The surface to be covered on HicA, an mRNA interferase from an unclassified Breznakia, spans a helix, neighbouring strands and several loops. It mixes charged and polar side chains with nonpolar patches, and an 89-residue minibinder lies against it, mainly through its second and third helices.

Target sequence: MPYTPGEMMRLLNRNGFTCIRVRGSHYRFYNKSSKRSVTVPNHSKDLKKGTEHQILKDAGLLHLKK

Starting binder: MSKEEKKRLMRKYLKEYPEELPKIKREGREAVKKARKKGYSEEDLVSIGRSYLQAMAAKVDEKRGGPSEDLKEAIESMTDDEVLDFIEN

This is the structural model for those sequences.
Amino acid sequence: MPYTPGEMMRLLNRNGFTCIRVRGSHYRFYNKSSKRSVTVPNHSKDLKKGTEHQILKDAGLLHLKK
Amino acid sequence: MSKEEKKRLMRKYLKEYPEELPKIKREGREAVKKARKKGYSEEDLVSIGRSYLQAMAAKVDEKRGGPSEDLKEAIESMTDDEVLDFIEN
Repeated sequence: MPYTPGEMMRLLNRNGFTCIRVRGSHYRFYNKSSKRSVTVPNHSKDLKKGTEHQILKDAGLLHLKK
Repeated sequence: MSKEEKKRLMRKYLKEYPEELPKIKREGREAVKKARKKGYSEEDLVSIGRSYLQAMAAKVDEKRGGPSEDLKEAIESMTDDEVLDFIEN
């Protein structure tokens, strides 16, 4: 079952990412320790599978993919 | 910071950024609503809500070009109940 945008943002926060910018419905997250950035689009019910995969990949969190 | 002070400060920022902050709050309300329907625990709902509060602070920092220390302190001092009350109302 894919993550919703809110669930993804919670997951990112629990893994060292913080929101540093919001533009429209796009929430940009940054991890100071890893220097990684990702953007979560908050305008759909569930993240599309490809979008979820790319966010987790760019965040270094593919091990948390369901 | 007292409960009343936190409420007044949040209302002040919502008025100061009436295009930006209500939108983020509304998106947070929808995210918490969806998680409730999925049966998430209260702790998880609060965690989701705190993510959107953090996003509101980030938007204020961007618009001001500098840190909003009073807003961050208020958000950090909010109890779980205060987080859900704010986000869901």

Every structure and binding outcome here is computed, and nothing has been measured. Each step mutates the working design, meaning the best binder so far, and is judged against it. Residues belong to the binder unless assigned to the target, HicA.

Ile75→Leu makes predicted binding stronger. Neither side chain, on helix 4, has a steady contact with the target, and Ser47 loses a hydrogen bond to HicA's Arg14. The contacts do not explain the gain, though leucine may suit the helix better. Leu75 enters the working design.

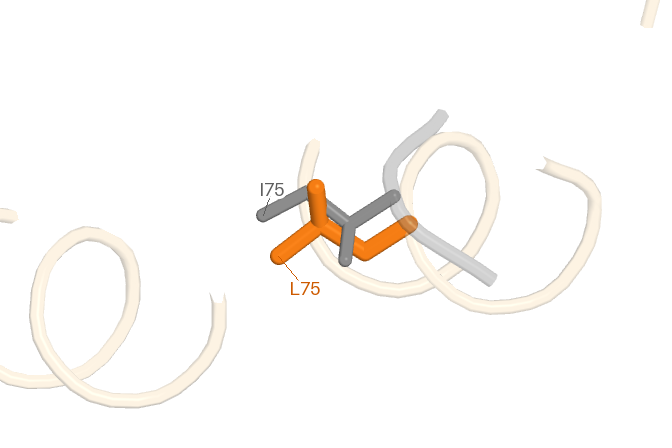
Ile75→Leu, with no target residue near enough to draw; close-ups show the old side chain in gray, the new in orange and target residues in blue. Throughout, dashed lines are the polar contacts of just the one model drawn; the text goes by what most predictions agree on, which may be fewer bonds.

For Ala58→Trp, modelled binding is far lower. Alanine, on helix 3, rests against target Ile20. Tryptophan keeps that contact and adds a hydrogen bond to the backbone of target Cys19, but contacts shift elsewhere, with Tyr52 leaving target Gly6. The large ring plausibly disturbs how the helix sits, and Ala58 stays.

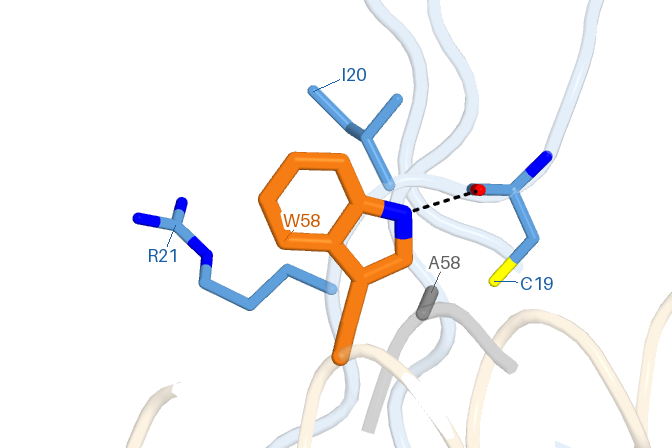
Ala58→Trp beside target Cys19, Ile20 and Arg21.

Lys59→Tyr is predicted to strengthen binding. Lysine, on helix 3, lies against target Val22 and hydrogen-bonds to its backbone, whereas tyrosine only grazes it. Nearby, Ala58 gains contact with target Cys19 and Glu62 with target Arg21, although Gln54 loses its hydrogen bond to target Asn13. The benefit may come from these neighbours settling against the strand. Tyr59 is kept.

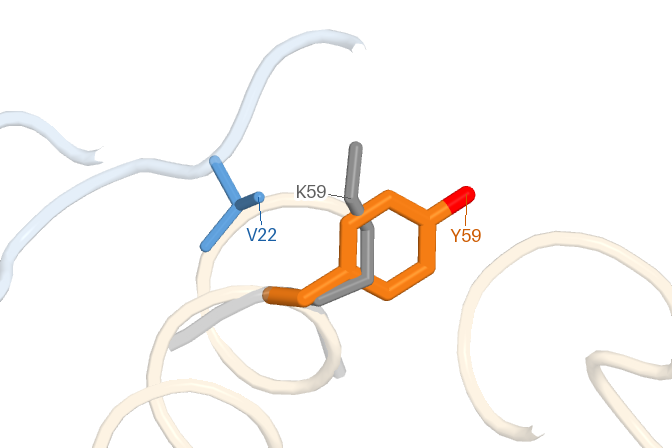
Lys59→Tyr beside target Val22.

Ser77→Ala makes computed binding no different. Neither residue, on helix 4, holds a steady contact with HicA, so the hydroxyl has no target partner to lose. Ser77 remains.

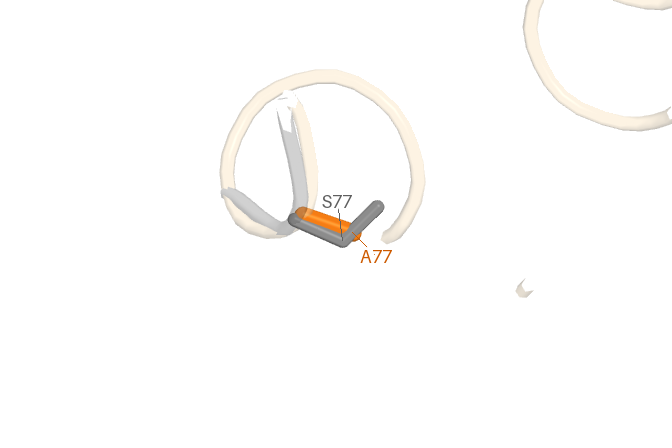
Ser77→Ala, with no target residue close enough to show.

For Ala74→Leu, expected binding is steady. The larger nonpolar side chain, also on helix 4, engages the target no more than alanine does, and it is not adopted.

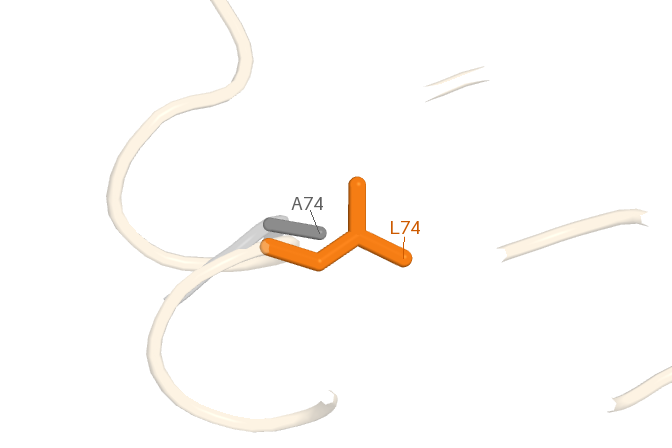
Ala74→Leu, with no target residue within drawing range.

Together, Ile48→Phe and Ser51→Val are predicted to strengthen binding. Both sit on helix 3, facing the target's helix. Phenylalanine keeps isoleucine's contacts with target Gly6 and Arg10 and extends to Glu7. Valine gives up serine's hydrogen bond to target Asn13 but fits against HicA's Met9, Asn13 and Phe29, while Gln54 regains its bond to that asparagine. Fuller nonpolar packing is a likely reason, though neither mutation can be credited alone. Both are carried forward.

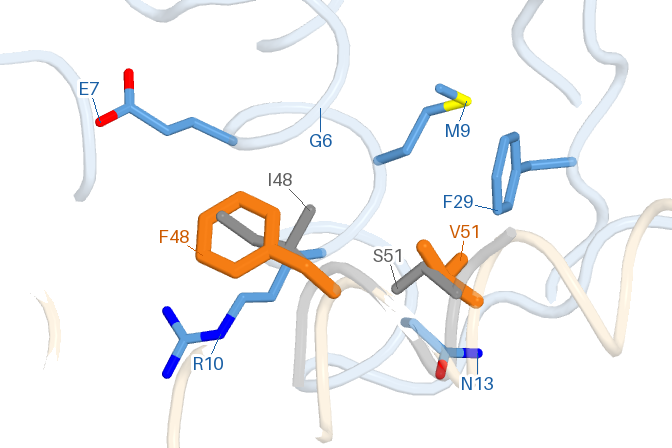
Ile48→Phe and Ser51→Val with target Gly6, Glu7, Met9, Arg10, Asn13 and Phe29.

Glu20→Lys with Ile24→Trp makes predicted binding much weaker. On helix 2, position 20 loses its faint touch on target Gly24. Isoleucine nestles against target Val22 and Tyr27; tryptophan keeps the first contact but hydrogen-bonds to the tyrosine instead. Glu27 and Lys34 lose their hydrogen bonds to target Ser25 and Ser44, respectively. Bulk may be displacing the helix, though the charge reversal could also matter. The pair is dropped.

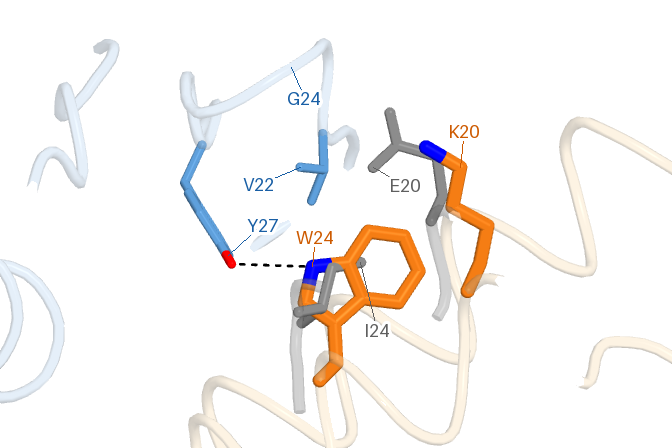
Glu20→Lys and Ile24→Trp with target Val22, Gly24 and Tyr27.

For Asp44→Glu with Tyr52→Val, modelled binding is about the same. On helix 3, the longer acid preserves the salt bridge to target Arg10. Valine loses all of tyrosine's packing against target Gly6, Met9, Tyr27 and Asn42, along with a hydrogen bond to that asparagine. The contacts do not explain why this costs so little. Neither mutation is retained.

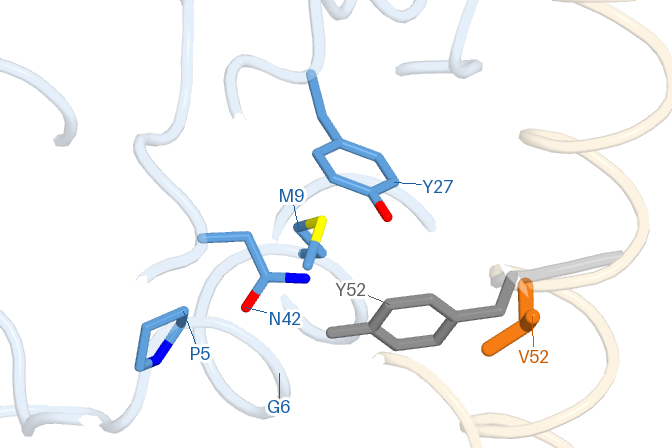
Tyr52→Val with target Pro5, Gly6, Met9, Tyr27 and Asn42.

Ala58→Gly is predicted to leave binding unchanged. Without the methyl group, packing against target Cys19 and Ile20 fades to a light touch. Meanwhile Tyr59 settles against target Val22 and Lys23 against target Gly24, which may compensate. The working design keeps alanine.

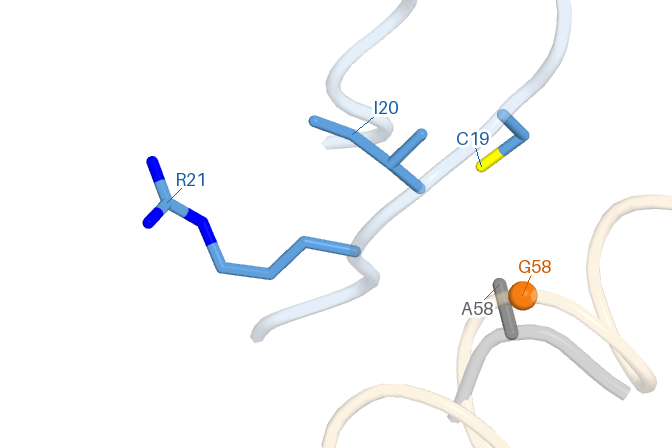
Ala58→Gly beside target Cys19, Ile20 and Arg21.

Tyr52→Phe makes no real difference to computed binding. The ring still lies against target Met9 and Tyr27 but loses contact with HicA's Gly6 and Asn42. Glu27 picks up a hydrogen bond to that asparagine, perhaps standing in for the missing hydroxyl. Tyr52 stays.

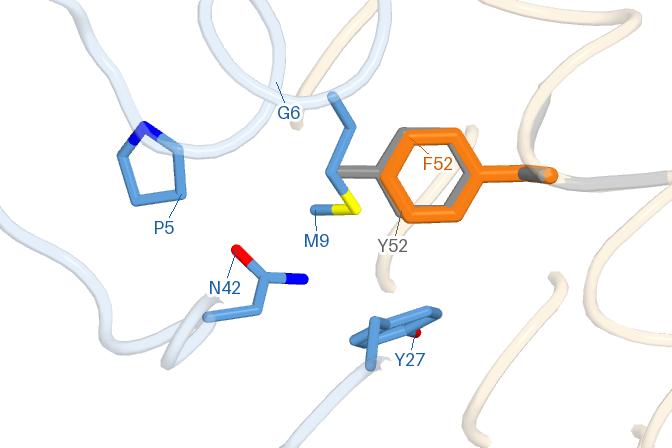
Tyr52→Phe with target Pro5, Gly6, Met9, Tyr27 and Asn42.

For Phe48→Tyr, predicted binding is lower. Both rings cover target Gly6, Glu7 and Arg10, but the added hydroxyl finds no hydrogen-bond partner on HicA. Tyr40 also stops packing against target Glu7, and Tyr52 against target Gly6. The hydroxyl may crowd its neighbours or be costly to remove from water, so Phe48 remains.

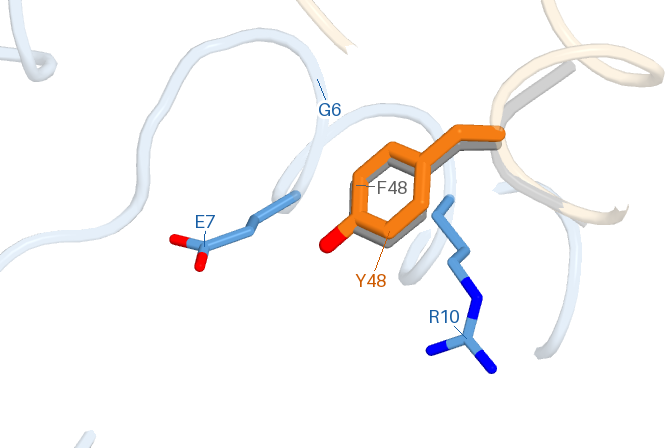
Phe48→Tyr against target Gly6, Glu7 and Arg10.

Lys38→His with Tyr40→Lys is predicted to weaken binding. Beforehand, target Glu7 forms a salt bridge with Lys38 on helix 2, while Tyr40 in the following loop lies against it and hydrogen-bonds to it. Afterwards His38 has no lasting contact, and Lys40 takes over the salt bridge. Relocating the charge apparently cannot replace the combined grip of lysine and tyrosine. Both originals stay.

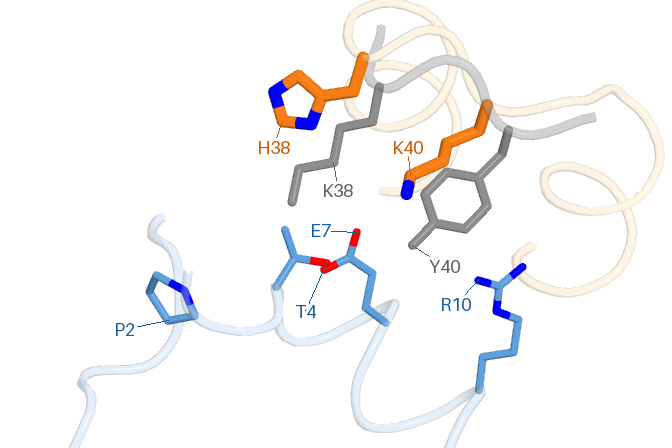
Lys38→His and Tyr40→Lys with target Pro2, Thr4, Glu7 and Arg10.

Ala31→Thr makes expected binding no different. Alanine, on helix 2, only brushes target Gly6, and threonine adds an equally faint touch on target Asn42. Its hydroxyl gains no bond to HicA, and the mutation is set aside.

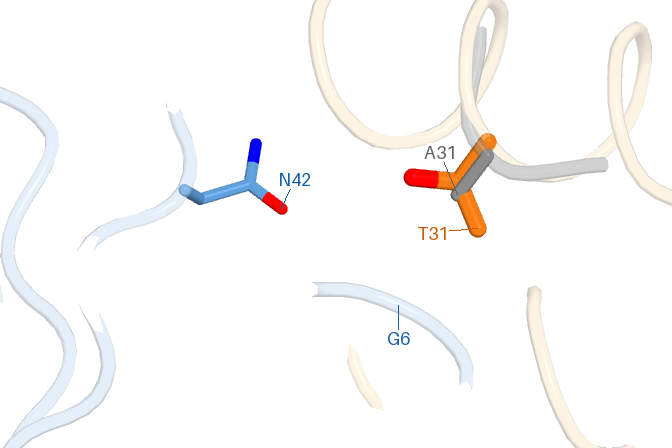
Ala31→Thr near target Gly6 and Asn42.

For Ile24→Phe, computed binding is lower. The ring meets target Val22 and Tyr27 as isoleucine does, but Glu27 trades its hydrogen bond to target Ser25 for one to target Asn42. The serine bond also disappears in the Trp24 design, suggesting that a large ring here unsettles the adjacent polar contacts. Ile24 is retained.

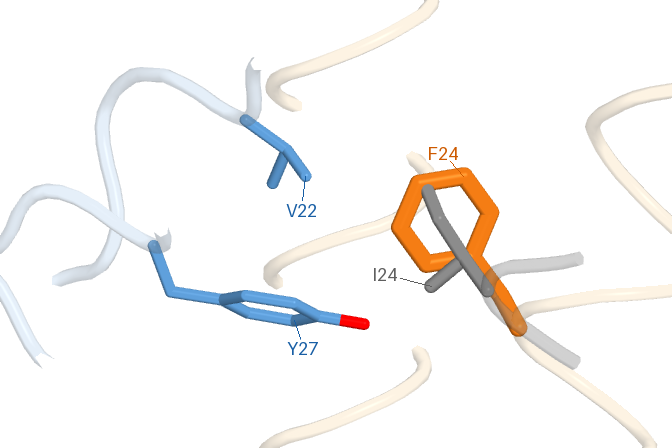
Ile24→Phe against target Val22 and Tyr27.

Glu27→Arg with Glu62→Asp is predicted to leave binding much as it is. On helix 2, arginine exchanges glutamate's hydrogen bonds to target Ser25 and Tyr27 for one to the backbone of target Asn42. On helix 3, the shorter acid still contacts target Arg21 and pairs with target Arg23. The exchange seems roughly even, and neither mutation is kept.

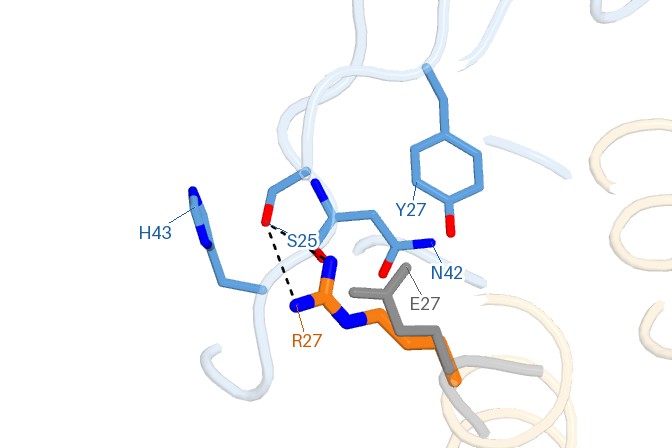
Glu27→Arg with target Ser25, Tyr27, Asn42 and His43.

Ala58→Trp with Tyr59→Phe makes modelled binding weaker. Phenylalanine, like tyrosine, only skims target Val22. Tryptophan spreads over target Thr18, Cys19 and Ile20 and again bonds to the backbone, but Gln54 loses its packing against target Cys19, as does Glu62 against target Arg21. Since tryptophan alone also fares poorly, its bulk is the likelier cause. The pair is discarded.

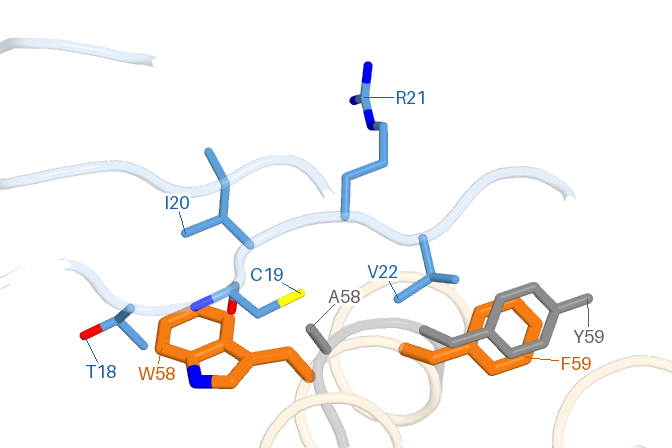
Ala58→Trp and Tyr59→Phe along target Thr18 to Val22.

For Gln54→Leu, predicted binding holds steady. Glutamine, on helix 3, rests against target Thr18 and Cys19 and hydrogen-bonds to HicA's Asn13 and Cys19 backbone. Leucine keeps only a glancing contact with the asparagine. The contacts leave this tolerance unexplained, and Gln54 stays.

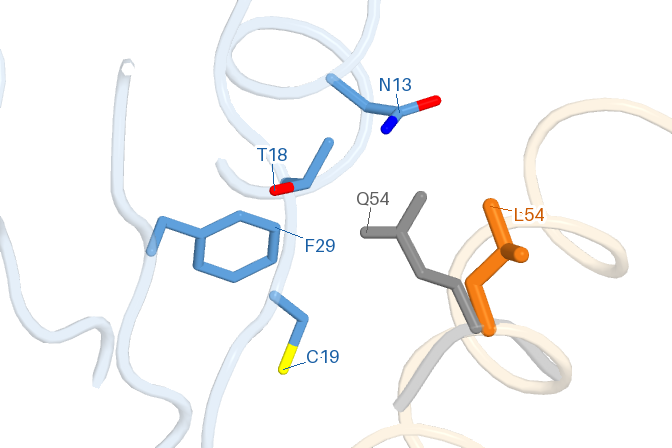
Gln54→Leu with target Asn13, Thr18, Cys19 and Phe29.

The best design overall carries Ile75→Leu, Lys59→Tyr, Ile48→Phe and Ser51→Val. It is predicted to bind far more strongly than the starting binder, and its interface is modelled with confidence.

Final binder: MSKEEKKRLMRKYLKEYPEELPKIKREGREAVKKARKKGYSEEDLVSFGRVYLQAMAAYVDEKRGGPSEDLKEALESMTDDEVLDFIEN

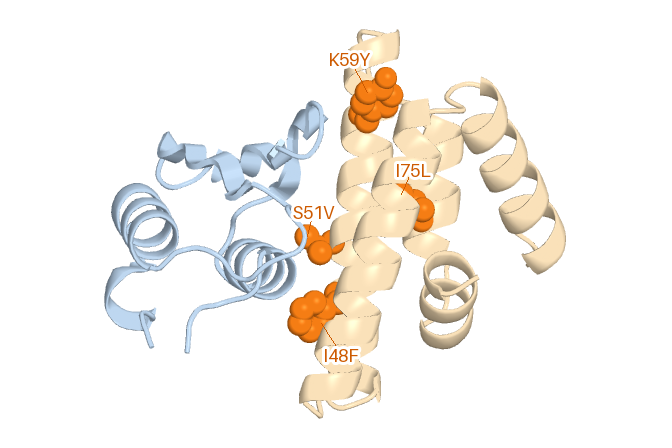
The final complex, with the target in pale blue, the binder in pale orange and side chains that differ from the start as orange spheres.

Against this target, the predictions favor a nonpolar centre on helix 3, with Phe48 over HicA's Gly6, Glu7 and Arg10, together with Val51 against its Met9, Asn13 and Phe29. Complementary partners surround that centre: Lys38 and Tyr40 for target Glu7, an acid at 44 for target Arg10, and an acid at 62 for target Arg23. Along the target's strands, they favor isoleucine at binder position 24 and a small residue at 58. They also prefer Tyr59 and Leu75, despite little or no direct contact. Binder positions 27, 52 and 54 supply hydrogen bonds and packing but tolerate the replacements tried.

The predictions disfavor large rings at 24 and 58, a hydroxyl on the ring at 48, and giving up the lysine and tyrosine pair at 38 and 40. An extra contact at one position is best weighed against what its neighbours lose.